# A Minibinder Against a Porphyromonas ABC Transporter ATP-Binding Protein

A loop tryptophan is the landmark of this site on the target, the ATP-binding protein of a Porphyromonas ABC transporter. All structures and binding outcomes here are computed predictions, not measurements.

Target sequence, possibly a single domain: MISIRNLAVTYRHGSTEVKALDGLSLNIPKGEIFAITGPSGCGKSTLLHVLAGVLTEYEGEVLFDGKPLNPKSFSIGIVPQQYGLLPWKRVHENIVLPYTLRKEAIEMPEFESIVHTLGLSDILHRYPKDLSGGQRQRVALARVFLQRPQLLLLDEAFAALDMLTAEKSRQLFLGLWDKHRVTTVMVTHNVEEAVAMSSRVAVIGGTPGRIRGLCEHPDSDTIRRMLNRIEP

Starting minibinder, 77 residues: MKLKEFAEELKPMFYYLAIEFNGPVSSDHKIFKDVQKLIEEEVEENEDEKDEKKVEEILEKLFEKFVKMVKEEEEKE

Computed backbone of the complex, before any changes:
């Protein structure tokens, strides 16, 4: 379980300060997909970067199972909007890259299962330039899942894909996710995606960003009403 | 695609690998600054380069330096 208590984040650029988040408190249950949505610029990515350990200058507390959040203490996997595949490496080499760098062996049955579930079995020999955007995205998913993260963060991970490709990738992702049930936080601006993929949705809004609503049985109408209360 | 554009696509992956090997540094974010500086140094003179073979050579060299830098930080732990 992730416990967020009175989280506040201020960005400083020269003489300018912008408070991105203020007084944000939230509990993220174990083994669920938890979505965070809200208007552009409301601090969704800021929250995700705190959870990733990328942003450490903040007020308040972020605890993982009662201990301060520390990516060195537990494994965090991140799927960014831009996938970061090495263009001179084949698909399979990209997927196993973290293990190659650590000089560790992969477990072949798990590799084969993940690759099969994500529809990648026939393209392992190809290079990223020969893949569709959806295939590249699923290679990045495979790389992350193979690491067996304790926390999975999705940062607008489907936003660069067209509608049909994104739907296919989401369905393949959910099929894989259901086998592992890894605790997942998903930042998305897409209400239908949040409803389709998550068990709970938090709506963040305002400047600075605050929790404006929590939906434990998400449906599009409820979330859209929460979003409408935020916008003028 | 230009070398600069490829390097920007790789940068998030470099940051996340650095976190995995070393964890977040506290408030100074040293490894992130070092990664950004490395990318700028290797890309700056050739940022508009589009020749696929040359781009891949530069990116591979960049990646080798990144791996060396990350392993040196790990050894200090």

That tryptophan, W88, meets L59, E60 and F63 of binder helix 3. Binder helix 1 runs from the same target loop toward the target's V54 and P71. Each mutant is made from and compared with the parent, the best design so far.

## Helix 1 and the neighbors of target W88

Q: What does F21->M do in helix 1?

A: Predicted affinity is about the same, so the parent stays. Binder F21 rests against target L101 and R102, whereas methionine only grazes target K72. Binder K71 also loses its hydrogen bond to the L101 backbone, at no evident cost.

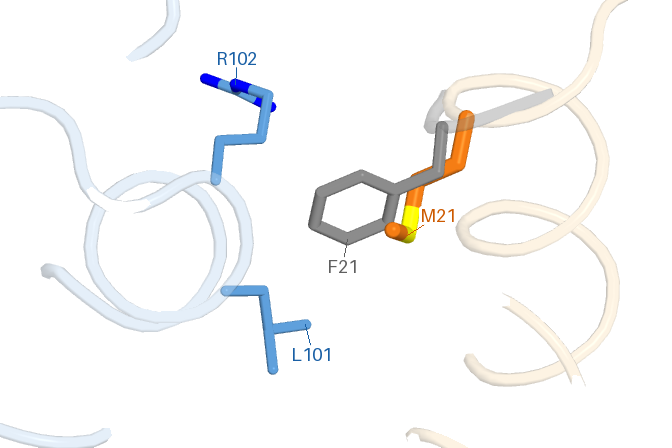
F21->M near target L101 and R102, with the old side chain gray, the new one orange and target residues blue. Here and below, any dashes link polar atoms that lie close in one sampled model; the text goes by what most predictions agree on, which may be fewer bonds.

Q: How does E9->N in helix 1 compare?

A: Predicted affinity holds steady, and the mutation is not kept. Glutamate brushes target Q82 and G84, while the neutral asparagine settles against Q82. The charge seems dispensable here.

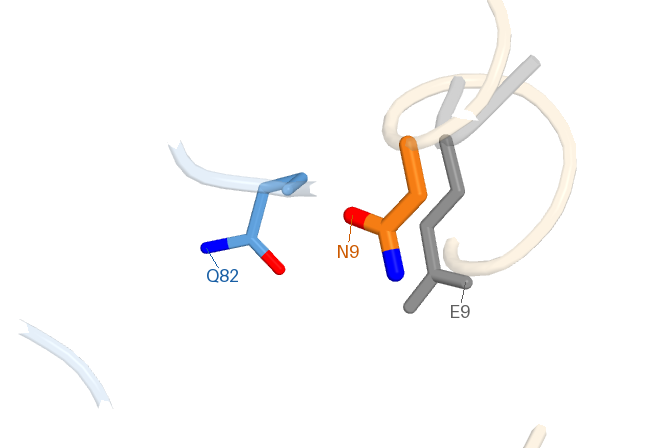
E9->N beside target Q82.

Q: What follows from E8->Q, E9->D and E60->M together?

A: Predicted affinity hardly moves, and the parent stays. Binder position 8 still skims target Q82, D9 lies against it, and M60 retains the contact with target W88. Similar contacts fit the similar outcome.

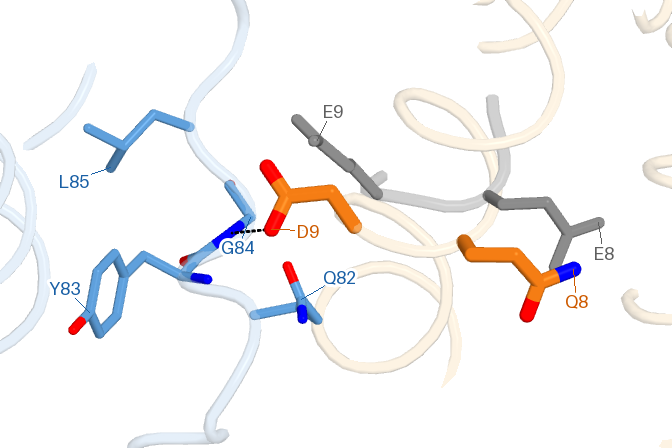
E9->D and E8->Q near target Q82, Y83, G84 and L85.

Q: What is the effect of L10->H in helix 1?

A: Predicted affinity decreases. Binder L10 nestles against target G84 and L86, and the mutant cannot be placed reliably. A polar ring probably suits this nonpolar patch less well than leucine, which stays.

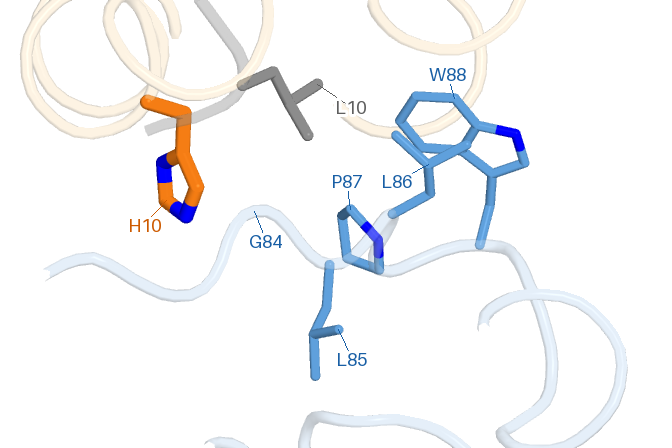
L10->H beside the target loop from G84 to W88.

Q: How do S27->N, L59->M and E60->L fare?

A: Predicted affinity is lower, so none is kept. In the parent, loop residue S27 touches target E57, while L59 and E60 meet target W88. The mutant's binding geometry is uncertain, and no single mutation can be blamed.

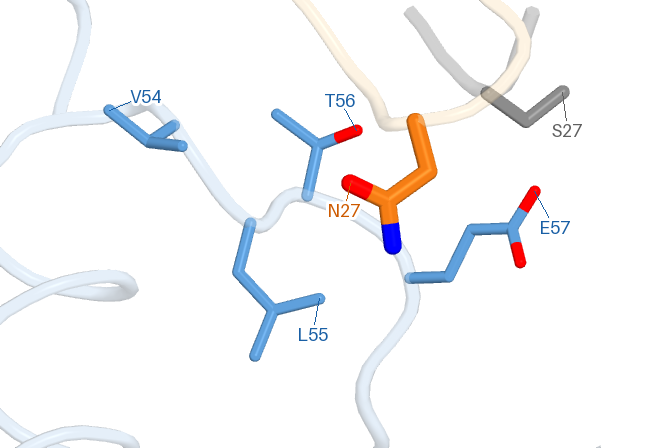
S27->N, laid onto the parent's pose, near target V54, L55, T56 and E57.

Q: What about Y16->W, L59->E and E60->D?

A: Predicted affinity decreases sharply, and the mutant, which has no dependable pose, is dropped. Binder Y16 in helix 1 lies against target V54 and I78, where tryptophan may be too bulky. Trading leucine for a charge beside target W88 could also contribute.

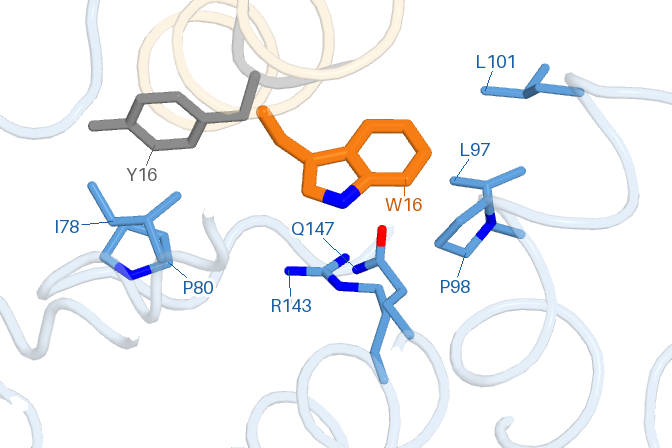
Y16->W among target residues including I78, P80, L97 and R143.

Q: What does L59->F do alone?

A: It lowers predicted affinity, so leucine stays. Binder L59 contacts target W88, but the mutant's placement is unclear. Since phenylalanine is also hydrophobic, shape probably matters here.

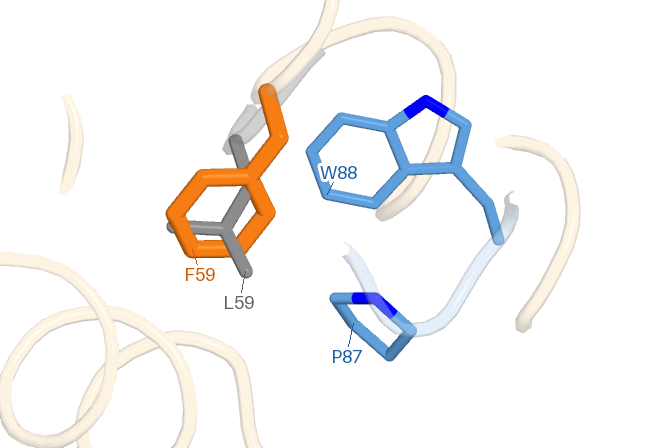
L59->F beside target P87 and W88.

Q: How do F6->E, E52->D and V67->M compare with the parent?

A: Predicted affinity is similar, and none is adopted. Binder position 6 loosens its contact with target P87, position 52 loses its salt bridge to target K129, and M67 still meets target L101. Binder F63 leaves target L97, while binder L10 and M13 gain target W88 and R143 respectively, perhaps offsetting the losses.

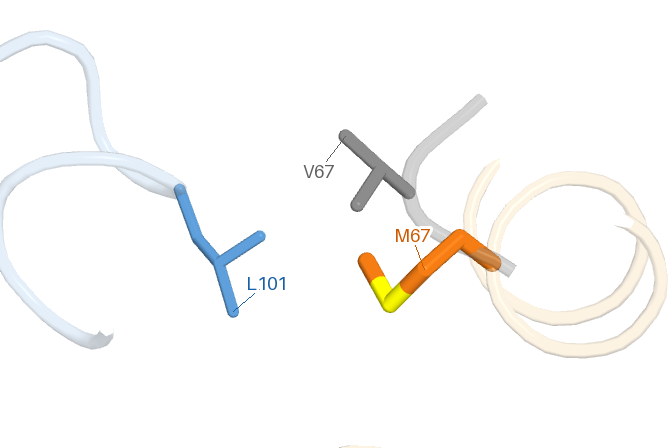
V67->M beside target L101.

## The hydrophobic face and its polar border

Q: What happens with L10->K, I19->V and P24->L?

A: Predicted affinity is much lower, and the parent stays. Binder L10 contacts target G84 and L86, I19 covers target V54 and P71, and loop residue P24 meets target G53 and P71. With no trustworthy mutant pose, a buried charge, reduced packing and a looser loop all remain possible causes.

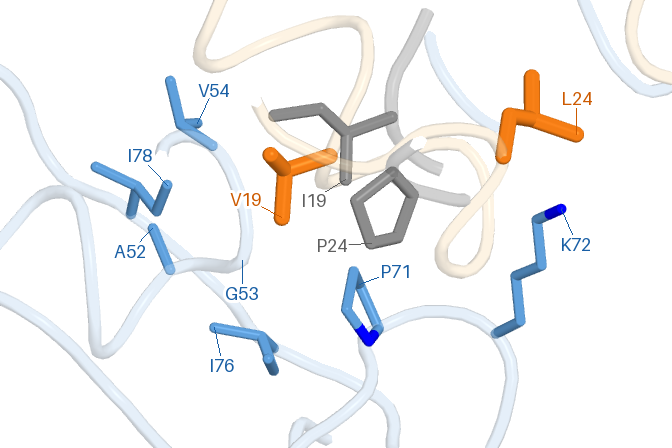
I19->V and P24->L near target residues including G53, V54 and P71.

Q: And with E9->Y, I19->T and L59->I?

A: A large decrease in predicted affinity rules this mutant out, and its pose is unresolved. Binder E9 has little contact to lose. Threonine may be too polar for target V54 and P71, or isoleucine may fit target W88 poorly, but the effects cannot be separated.

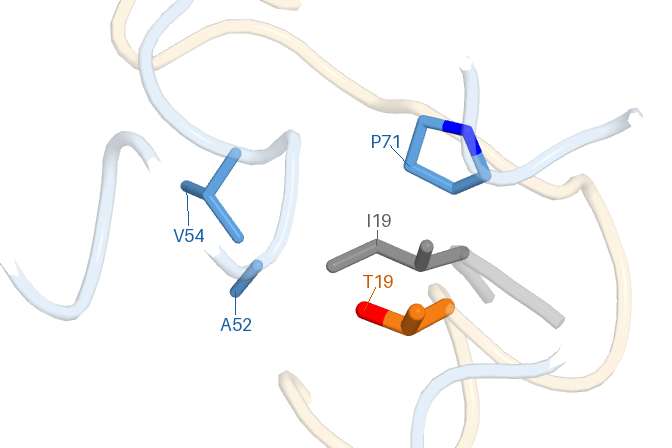
I19->T near target A52, V54 and P71.

Q: What results from M13->N, E56->M and L59->I?

A: Predicted affinity decreases steeply, so none carries forward. Binder M13 in helix 1 reaches target G84, L86 and L97, while E56 only brushes target P87 and W88. The mutant has no reliable placement. Short, polar asparagine plausibly suits that greasy patch badly, though L59->I is again a suspect.

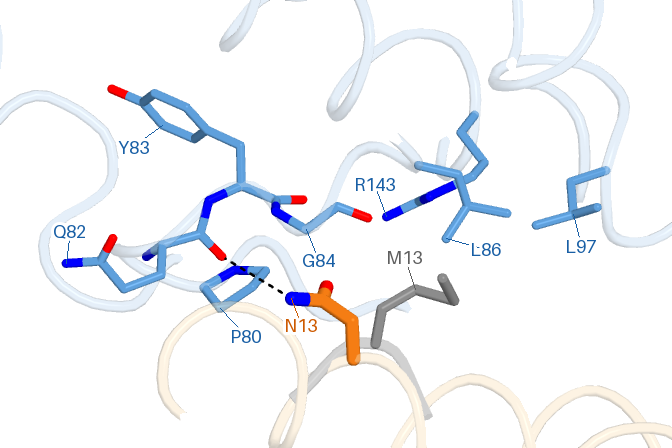
M13->N among target residues including G84, L86, L97 and R143.

Q: How does L59->K fare by itself?

A: Predicted affinity is far lower, and leucine stays. No firm pose emerges, but a flexible, charged lysine probably cannot reproduce leucine's compact fit against target W88.

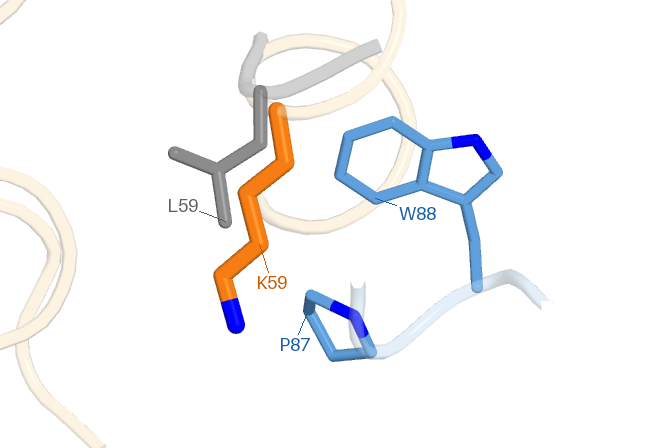
L59->K, laid onto the parent's pose, beside target P87 and W88.

Q: What does E20->I do in helix 1?

A: Predicted affinity is essentially unchanged, so glutamate stays. Its salt bridge to target R102 gives way to a backbone hydrogen bond, and binder E74 pairs with R102 instead. Binder Y16 gains a hydrogen bond to target Q147, and M13 trades target L86 for R143. These adjustments may compensate.

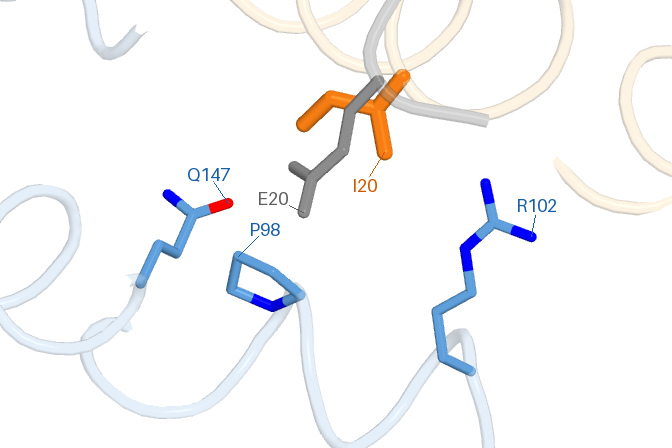
E20->I near target P98, R102 and Q147.

## The binder loop and adjoining helix

Q: What is the effect of G23->V in the loop?

A: Predicted affinity increases greatly, and this mutant becomes the parent. Glycine grazes target K72 and valine only grazes target V54, but the whole binder shifts. Binder E9 and P12 now meet target P87 and Q82 respectively, and Y15 hydrogen-bonds to target H49. Binder L10, Y16 and L17 give up target G84, I78 and L101 respectively. Valine restricts the backbone more than glycine, so it may act by reshaping the loop.

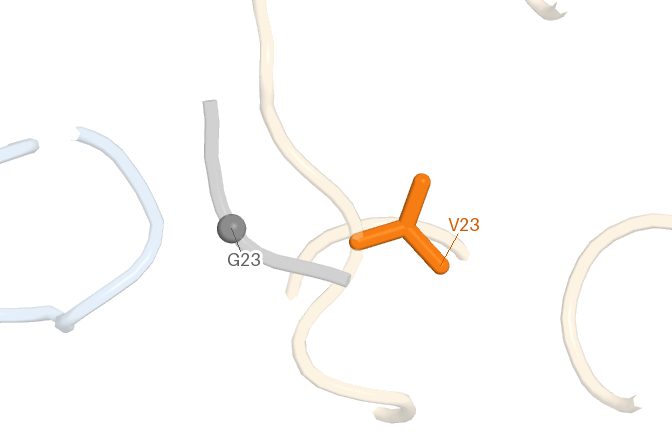
G23->V, with the old binder laid onto the new pose.

Q: How do M13->I, N22->R and E77->Q affect this parent?

A: Predicted affinity is higher, and all three carry forward. Binder I13 keeps methionine's contacts with target L86 and W88 and adds G84 and L85. R22 retains target P71 and reaches I76, also hydrogen-bonding to its backbone. Q77 turns a glancing contact with target K72 into a backbone hydrogen bond, while binder V25 loses its backbone bond to target V54. Any of the three mutations could account for the gain.

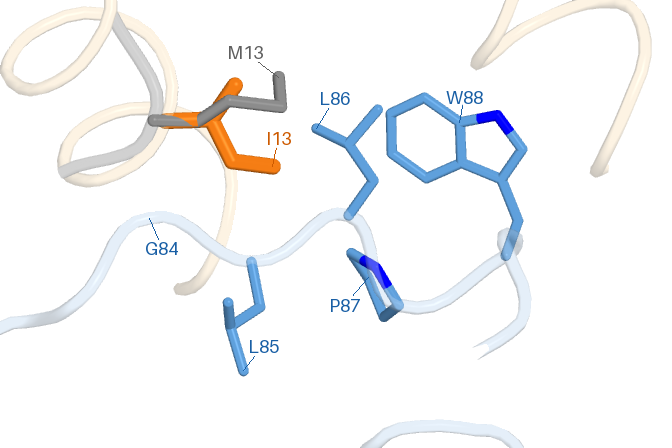
M13->I beside the target loop from G84 to W88.

Q: What does E20->D do in this setting?

A: Predicted affinity is much lower, so E20 stays. Glutamate hydrogen-bonds to target Q147, whereas the shorter aspartate forms a salt bridge and a backbone hydrogen bond with target R102. Binder Y15 loses target H49 and P80, and E9 loses target P87. The switch of partner may pull helix 1 out of position.

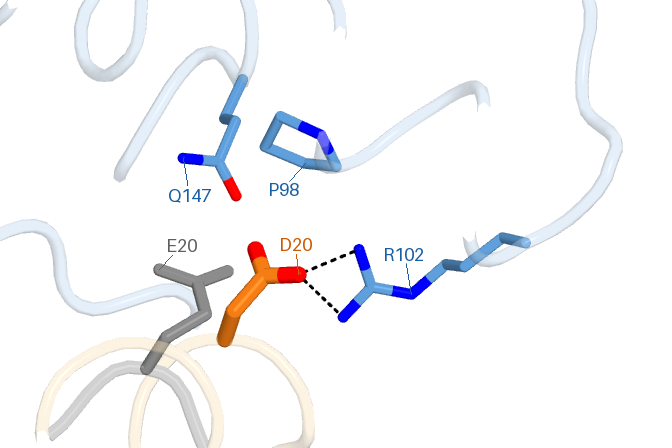
E20->D near target P98, R102 and Q147.

Q: What follows from D28->V in the loop?

A: Predicted affinity decreases greatly, and aspartate is retained. Binder D28 hydrogen-bonds to target H13, while valine finds no lasting partner. Binder E9, I13 and R22 lose their packing against target P87, W88 and I76 respectively. New contacts from binder L10 and V25 apparently fail to compensate.

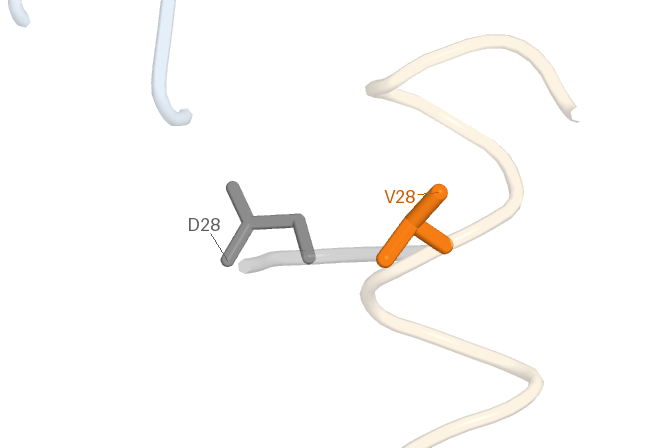
D28->V, with the old binder laid onto the new pose.

Q: How does the neighboring H29->N compare?

A: Predicted affinity stays level, and the parent stands. Neither side chain consistently touches the target. Binder V25 regains its backbone hydrogen bond to target V54 without evident benefit.

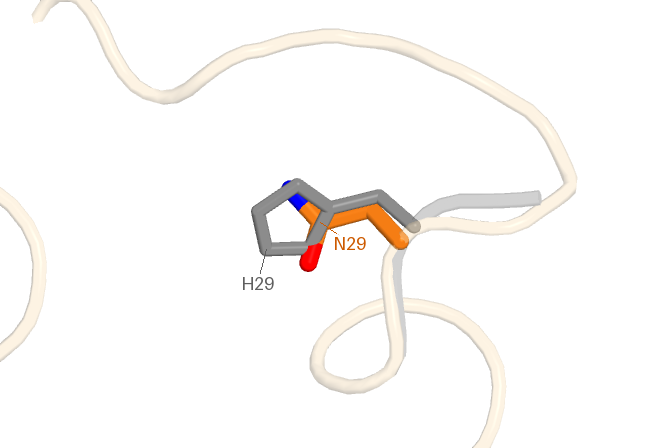
H29->N in the binder loop.

## The whole interface

The best design carries M13->I, N22->R, G23->V and E77->Q. Its predicted affinity is far higher than the starting design's, and its interface is modelled with confidence.

Final sequence: MKLKEFAEELKPIFYYLAIEFRVPVSSDHKIFKDVQKLIEEEVEENEDEKDEKKVEEILEKLFEKFVKMVKEEEEKQ

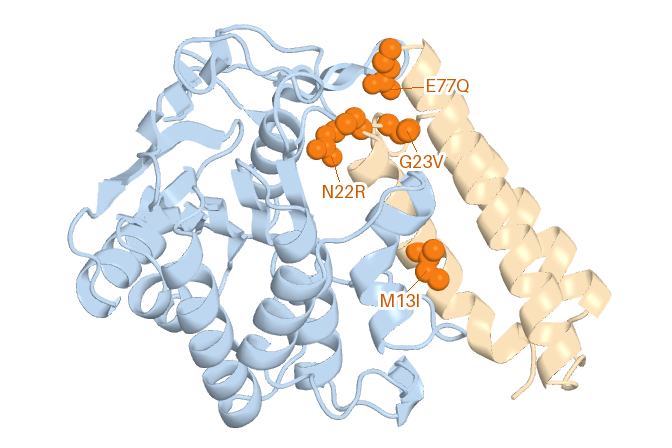
The final complex, with the target pale blue, the binder pale orange and side chains that differ from the start as orange spheres.

The predictions favor well-fitted hydrophobic side chains around target L86 and W88, supplied by binder I13, L59 and F63, although F63 is never varied. Every mutant replacing L59 has lower predicted affinity, with phenylalanine and lysine each unfavorable alone. Leucine is also preferred to histidine at binder position 10.

In the binder loop, they favor valine over glycine at 23 and an aspartate at 28 to bond with target H13, while R22 reaches target I76. On helix 1, Y15 and E20 supply hydrogen bonds to target H49 and Q147. The changes to avoid are polar or oversized residues in the hydrophobic patch, valine at 28 and, in the shifted pose, shortening E20 to aspartate.